# Design review: a nanobody against a DUF3876 protein

The target was a DUF3876 domain-containing protein from Bacteroidales.

Target sequence: MGNERMILSPDSLAGGWESLDGSPDFYIFRDSSGDYRLLAYSLDAEYGRGSFSLYRIDGDGEGCHIRIGTKECRFMSEGCPHTLHVMGWGRYMRN

Starting nanobody, numbered sequentially: EVQLVESGGGVVQPGGSLRLSCAASGFTVSTYTMNWYRQAAGIERELIASINSNGWTGYVDSVKGRFTISRDNSENTMYLQMNSLRAEDTGLYYCASRPSLFADLGNRKKYWGQGTLVTVSS

Predicted complex (target, then binder):
Amino acid sequence: MGNERMILSPDSLAGGWESLDGSPDFYIFRDSSGDYRLLAYSLDAEYGRGSFSLYRIDGDGEGCHIRIGTKECRFMSEGCPHTLHVMGWGRYMRN
Amino acid sequence: EVQLVESGGGVVQPGGSLRLSCAASGFTVSTYTMNWYRQAAGIERELIASINSNGWTGYVDSVKGRFTISRDNSENTMYLQMNSLRAEDTGLYYCASRPSLFADLGNRKKYWGQGTLVTVSS
Repeated sequence: MGNERMILSPDSLAGGWESLDGSPDFYIFRDSSGDYRLLAYSLDAEYGRGSFSLYRIDGDGEGCHIRIGTKECRFMSEGCPHTLHVMGWGRYMRN
Repeated sequence: EVQLVESGGGVVQPGGSLRLSCAASGFTVSTYTMNWYRQAAGIERELIASINSNGWTGYVDSVKGRFTISRDNSENTMYLQMNSLRAEDTGLYYCASRPSLFADLGNRKKYWGQGTLVTVSS
């Protein structure tokens, strides 16, 4: 039985990522407990205020994602190690 | 004042080449992520090429191998070398800039040029 889906591992995602679509930039790292975390920066252009949000990256048999409220934002390969698609947030380029 | 000024657009036959320039003032191109977008009539702008502060480049599949993004830090200018042009490449080409990863957290404004027209006619 063939696996026709490219599944991204959290190890392959570590490092900085710049949004190409106006979504938060983020940085992915492995913490001391072995969990992968995503640190995102959001700027509220109306008020000029920025904030950091920290999410845990969870994996399952279909890849990895973060959860924001009730929404699941999956990480999807674009076939290039320098680019990434995050469902709900758009396209990213590795920094 | 931040300003981006595109040039180099024009009319070219299929298979031809053009080189677009994006001259920047008010910031240093080497510390920003610089992008080229294109917009065909009746369609939303699409990102086609990027170069970041580390020098990594990215392209959409439709231009990969034909277009090359580059920059000249001494001239504070970004370029797009477009080879093997096709009719489908016709459109307005915009340069844009944004602060790189986590830089300038108080002001993350994206800047746009005015656009330069590329027409590839058979």

All structures and binding effects described here were computed, and none was measured.

## 1. S53T and R98W

The binder's Ser53, in CDR2, grazed target Asn95. Its Arg98, in CDR3, lay against target Glu18, hydrogen-bonded to the Ser19 backbone and formed a salt bridge with Asp25. Together, the edits pushed predicted binding far below the starting design, which remained the baseline. No reliable complex emerged. Tryptophan cannot replace the salt bridge, a plausible cause, although S53T may have contributed.

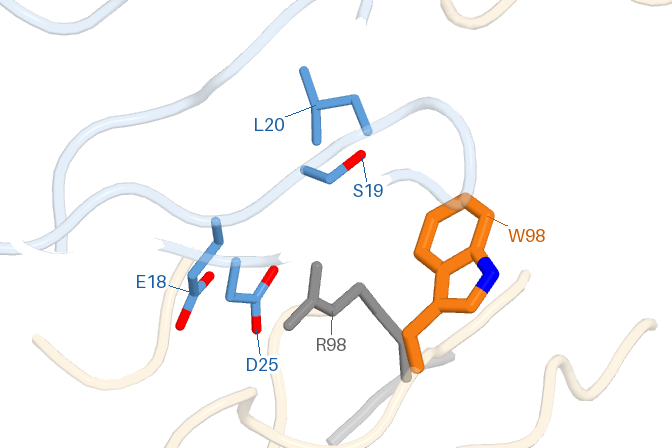
R98W overlaid on the baseline pose, with the old side chain gray, the new one orange and target Glu18, Ser19, Leu20 and Asp25 blue. Throughout, dashed lines are the polar contacts of just the one model drawn; the text goes by what most predictions agree on, which may be fewer bonds.

## 2. W56H and F102K

CDR2's Trp56 rested on target His82, while CDR3's Phe102 sat among target Asp25, Phe26, Tyr27, Tyr41 and Phe52. This mutant was predicted to bind far more loosely than the baseline and could not be placed with confidence. Burying a charge in that largely aromatic patch was probably costly, though neither edit was tested alone.

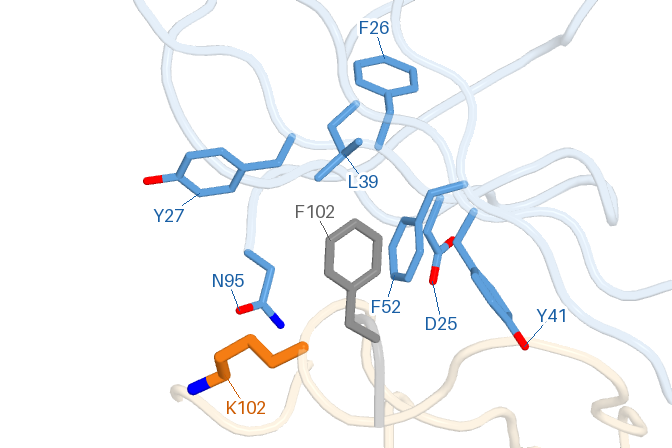
F102K overlaid on the baseline pose, near target Phe26, Tyr27, Tyr41 and Phe52.

## 3. L105V

Leu105 in CDR3 contacted target Tyr41 and Phe52, and its backbone hydrogen-bonded to Tyr41. Relative to the baseline, L105V weakened the modelled interaction. Its contacts were uncertain, but the shorter, beta-branched valine may have reached those rings less well.

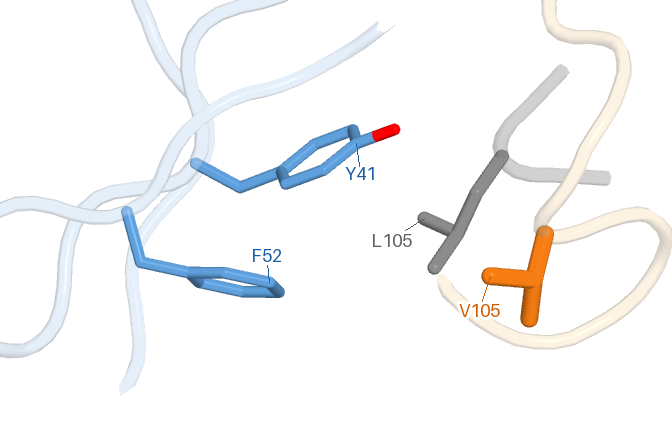
L105V beside target Tyr41 and Phe52.

## 4. S50Y and L105T

CDR2's Ser50 touched target Met93, and CDR3's Leu105 leaned on target Tyr41 and Phe52. The computed expectation was that this pair greatly weakened binding. No dependable pose resulted. Tyrosine may have crowded Met93, threonine may have given up hydrophobic contact, or both.

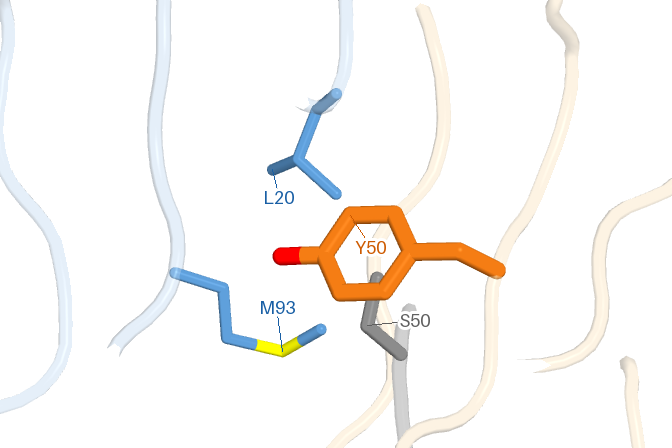
S50Y beside target Leu20 and Met93.

## 5. S53T and L101Q

Binder Ser53 only brushed target Asn95. CDR3's Leu101 fitted against target Gly16, Glu18, Asp25 and Asn95, with its backbone hydrogen-bonded to Glu18. The substitutions sharply reduced predicted affinity and left the binding geometry unresolved. Polar glutamine may have replaced leucine's packing poorly, but its effect could not be separated from that of S53T.

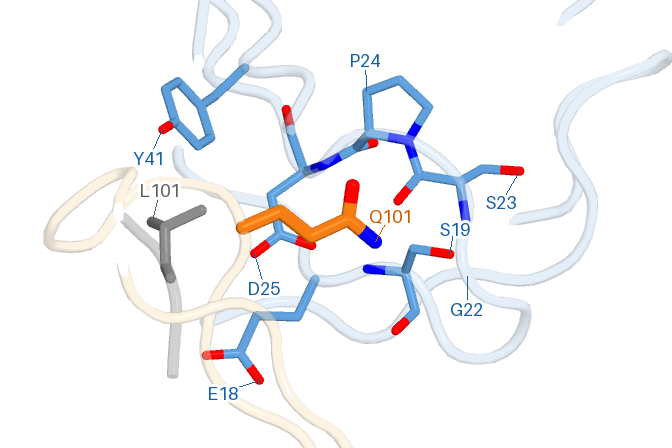
L101Q overlaid on the baseline pose, near target Glu18, Ser19, Asp25 and Tyr41.

## 6. L101R

This edit changed only binder Leu101, the neighbour of target Gly16, Glu18, Asp25 and Asn95. Adding L101R was expected to make binding much weaker. No trustworthy pose was found. Despite the nearby acidic residues, the site seemed to suit a compact hydrophobic side chain better than a long, positive one.

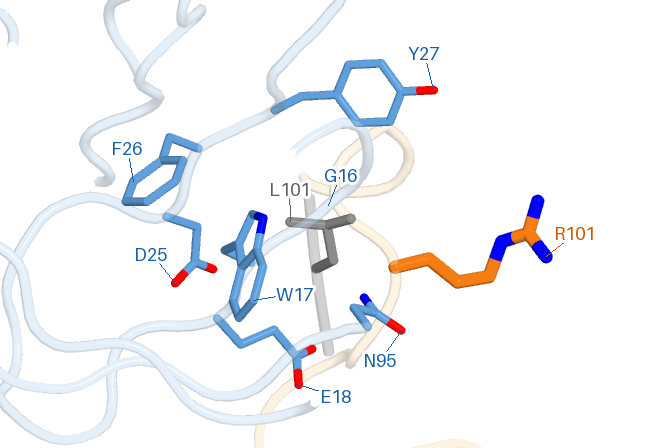
L101R among target Gly16, Glu18, Asp25 and Asn95.

## 7. T57I and F102Y

CDR2's Thr57 skimmed target His82 and Met93, while binder Phe102 occupied the target's aromatic patch. In short, these edits drove predicted binding steeply downward. The mutant had no convincing placement. Tyrosine's hydroxyl may have lacked room or a partner, though T57I could also have been responsible.

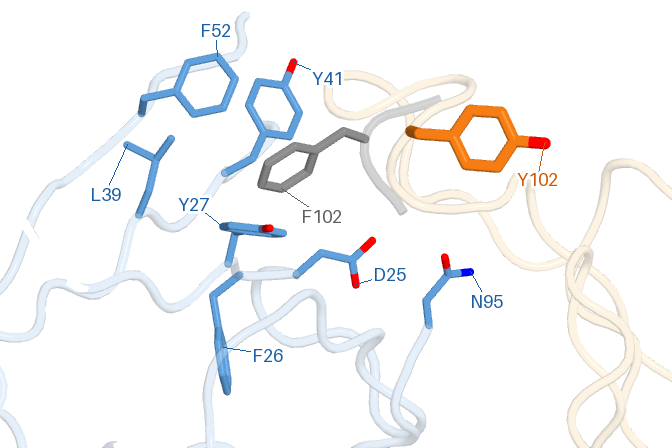
F102Y overlaid on the baseline pose, near target Phe26, Tyr27, Leu39, Tyr41 and Phe52.

## 8. L101V and F102Y

Binder Leu101 and Phe102 both met target Asp25, the former also reaching Gly16, Glu18 and Asn95 and the latter the aromatic patch. Modelled binding was much looser than the baseline's, with no credible complex. Both mutants carrying F102Y had now fared badly, which cast suspicion on the hydroxyl, but shortening Leu101 could equally have cost packing.

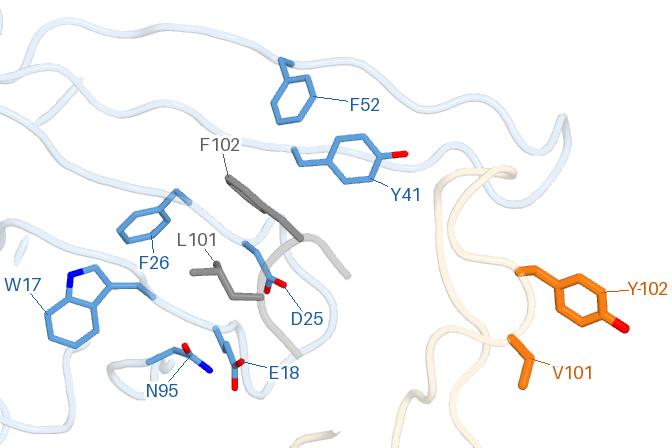
L101V and F102Y overlaid on the baseline pose, near target Glu18, Asp25, Tyr41 and Phe52.

## 9. R98V

Binder Arg98, which engaged target Glu18, Ser19 and Asp25, was changed alone. Compared with the baseline, R98V made the predicted interaction far weaker. New contacts could not be assigned, but valine's side chain offers neither charge nor hydrogen bonds, suggesting that arginine served as a polar anchor.

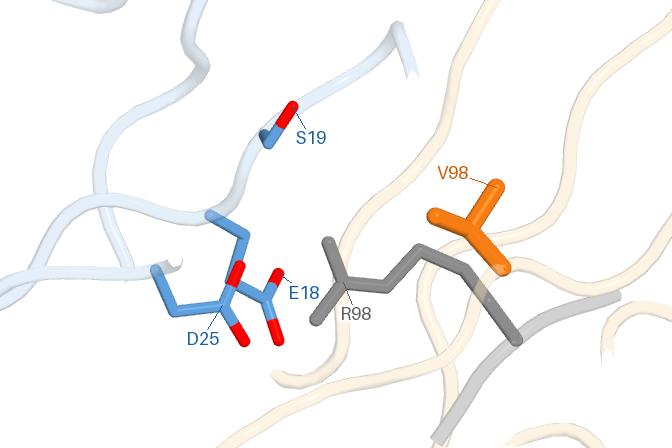
R98V beside target Glu18, Ser19 and Asp25.

## 10. W56N and S100G

Binder Trp56 lay on target His82, and CDR3's Ser100 lightly touched target Glu18, Asp25 and Asn95. The prediction was that these edits strengthened binding, and both entered the baseline. Binder Asn56 contacted target Met93 and hydrogen-bonded to the Arg94 backbone, while binder Gly100 made only marginal contact. The new bond may have helped, as may glycine's conformational freedom.

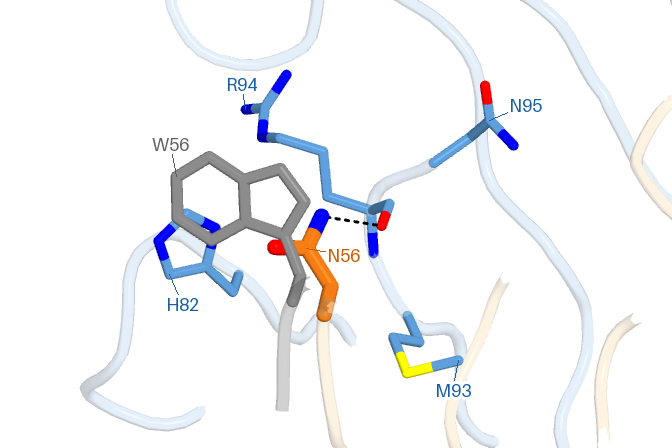
W56N near target His82, Met93, Arg94 and Asn95.

## 11. T57P and R98K

Binder Thr57 grazed target Met93, and binder Arg98 held target Asp25 and the Ser19 backbone. The substitutions greatly lowered computed affinity, leaving no reliable pose. Lysine kept the charge but perhaps missed arginine's reach and hydrogen-bonding geometry; proline may also have distorted CDR2.

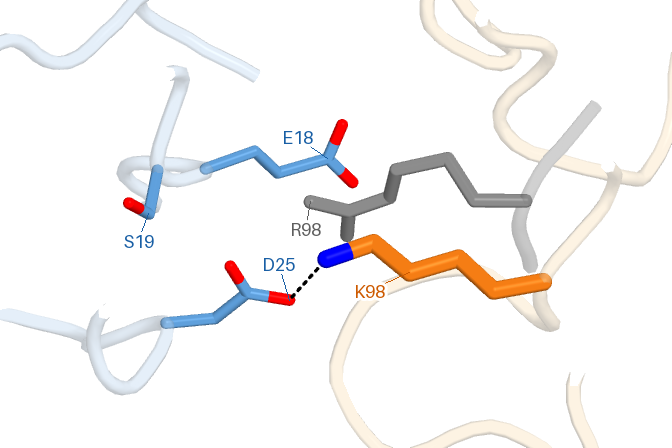
R98K beside target Glu18, Ser19 and Asp25.

## 12. G58L

CDR2's Gly58 scarcely reached target Met93. Adding G58L was predicted to tighten binding, and it was carried forward. Leucine settled against target Thr83 and Met93, apparently filling unused space. That gain seemed to outweigh the loss of packing between binder Leu101 and target Glu18.

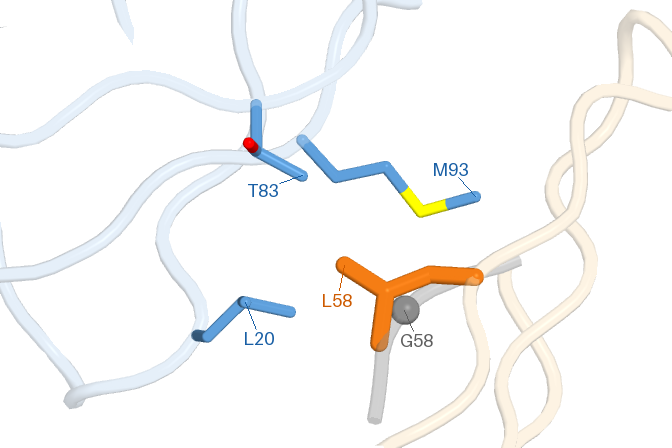
G58L near target Leu20, Thr83 and Met93.

## 13. N56R and R98D

Binder Asn56 now hydrogen-bonded to the backbone of target Arg94 and Asn95, while binder Arg98 engaged target Glu18, Ser19 and Asp25. The pair sent modelled binding sharply downward, and its position on the target was uncertain. Aspartate probably faced repulsion from Glu18 and Asp25, and N56R may have disrupted the backbone bonds.

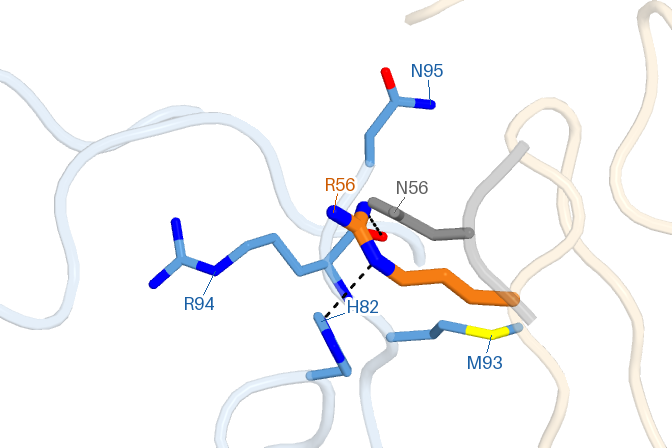
N56R near target His82, Met93, Arg94 and Asn95.

## 14. N107M

CDR3's Asn107 made glancing contact with target Leu43. The mutant was predicted to bind more loosely than the baseline. Methionine likewise only brushed Leu43. Elsewhere, binder Ser50 and Leu58 gained contact with target Leu20, and binder Asn56 with target His82. The binder's Asn54, Arg98 and Phe102 respectively lost a hydrogen bond to target Asn95 and packing against target Glu18 and Leu39. The local contacts did not explain the result, though the binder may have shifted.

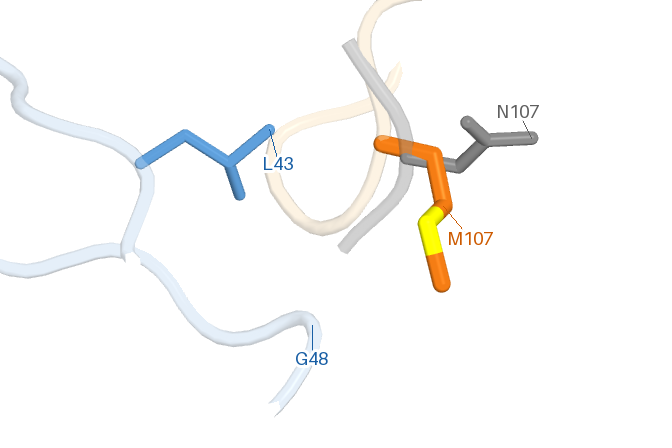
N107M near target Leu43 and Gly48.

## 15. L58Y and G106D

Binder Leu58 rested on target Thr83 and Met93, and CDR3's Gly106 skimmed target Tyr41 and Leu43. Relative to the baseline, the edits made the computed interaction stronger, and both were kept. Binder Tyr58 lay against target Leu20 and Arg91 and hydrogen-bonded to the latter, whereas binder Asp106 just brushed target Gly48. Tyrosine's ring and hydroxyl plausibly suited this mixed surface, but neither edit was isolated.

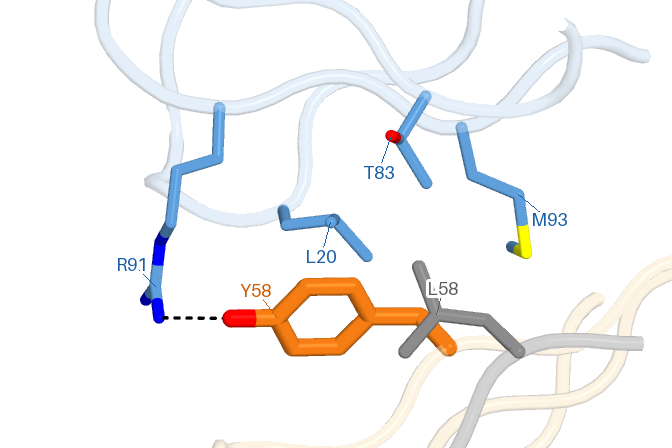
L58Y among target Leu20, Thr83, Arg91 and Met93.

## 16. Y58R

Binder Tyr58 spanned target Leu20 and Arg91, with a hydrogen bond to Arg91. Y58R was expected to weaken binding. The arginine formed a salt bridge with target Glu78 and touched Thr83, Arg91 and Met93, but repulsion from nearby Arg91 may have outweighed those contacts. Binder Leu101 regained packing and a backbone hydrogen bond with target Glu18. However, binder Asn56 lost its bond to target Asn95, and binder Phe102 its contact with target Leu39.

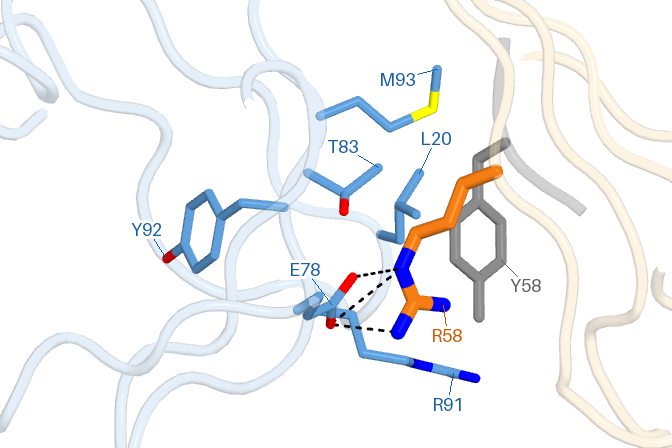
Y58R among target Glu78, Thr83, Arg91 and Met93.

## 17. Y58N and L101I

Binder Tyr58 engaged target Leu20 and Arg91, and binder Leu101 met target Gly16, Asp25 and Asn95. The substitutions reduced predicted affinity and were not kept. Isoleucine retained leucine's partners, while asparagine packed only against target Met93. Losing the tyrosine's contacts was a plausible cause, although a cost from L101I could not be excluded.

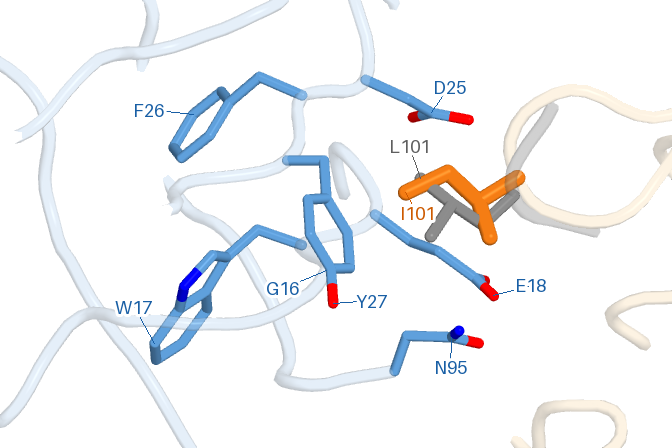
L101I among target Gly16, Glu18, Asp25 and Asn95.

## The best design and what the predictions favored

Mutant 15 ranked highest, with predicted binding far better than the start. It carried W56N, G58Y (by way of leucine), S100G and G106D.

Final sequence: EVQLVESGGGVVQPGGSLRLSCAASGFTVSTYTMNWYRQAAGIERELIASINSNGNTYYVDSVKGRFTISRDNSENTMYLQMNSLRAEDTGLYYCASRPGLFADLDNRKKYWGQGTLVTVSS

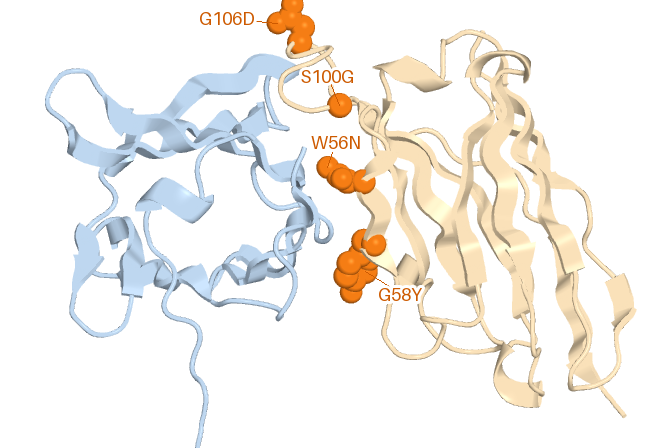
The final complex, with the target pale blue, the binder pale orange and the side chains that differ from the start as orange spheres.

In CDR3, the predictions favored arginine at 98, facing target Asp25 and the Ser19 backbone, and leucines at 101 and 105. Single edits supported all three. Phenylalanine at 102 appeared to suit the target's aromatic patch, though that evidence came only from paired edits.

In CDR2, they favored a sizeable uncharged residue at 58, with the best design placing tyrosine against target Leu20 and Arg91. That design also used asparagines at 52, 54 and 56 to hydrogen-bond along the backbone of target Arg94 and Asn95. The binder's Thr33, Leu47 and Arg108 contacted target Glu18, Leu20 and Asp25 respectively, but were never varied.

The predictions disfavored arginine at binder position 58 or 101, valine at 98 or 105, and methionine at 107. Every mutant that replaced the binder's Arg98 or Phe102 was predicted to bind far more weakly.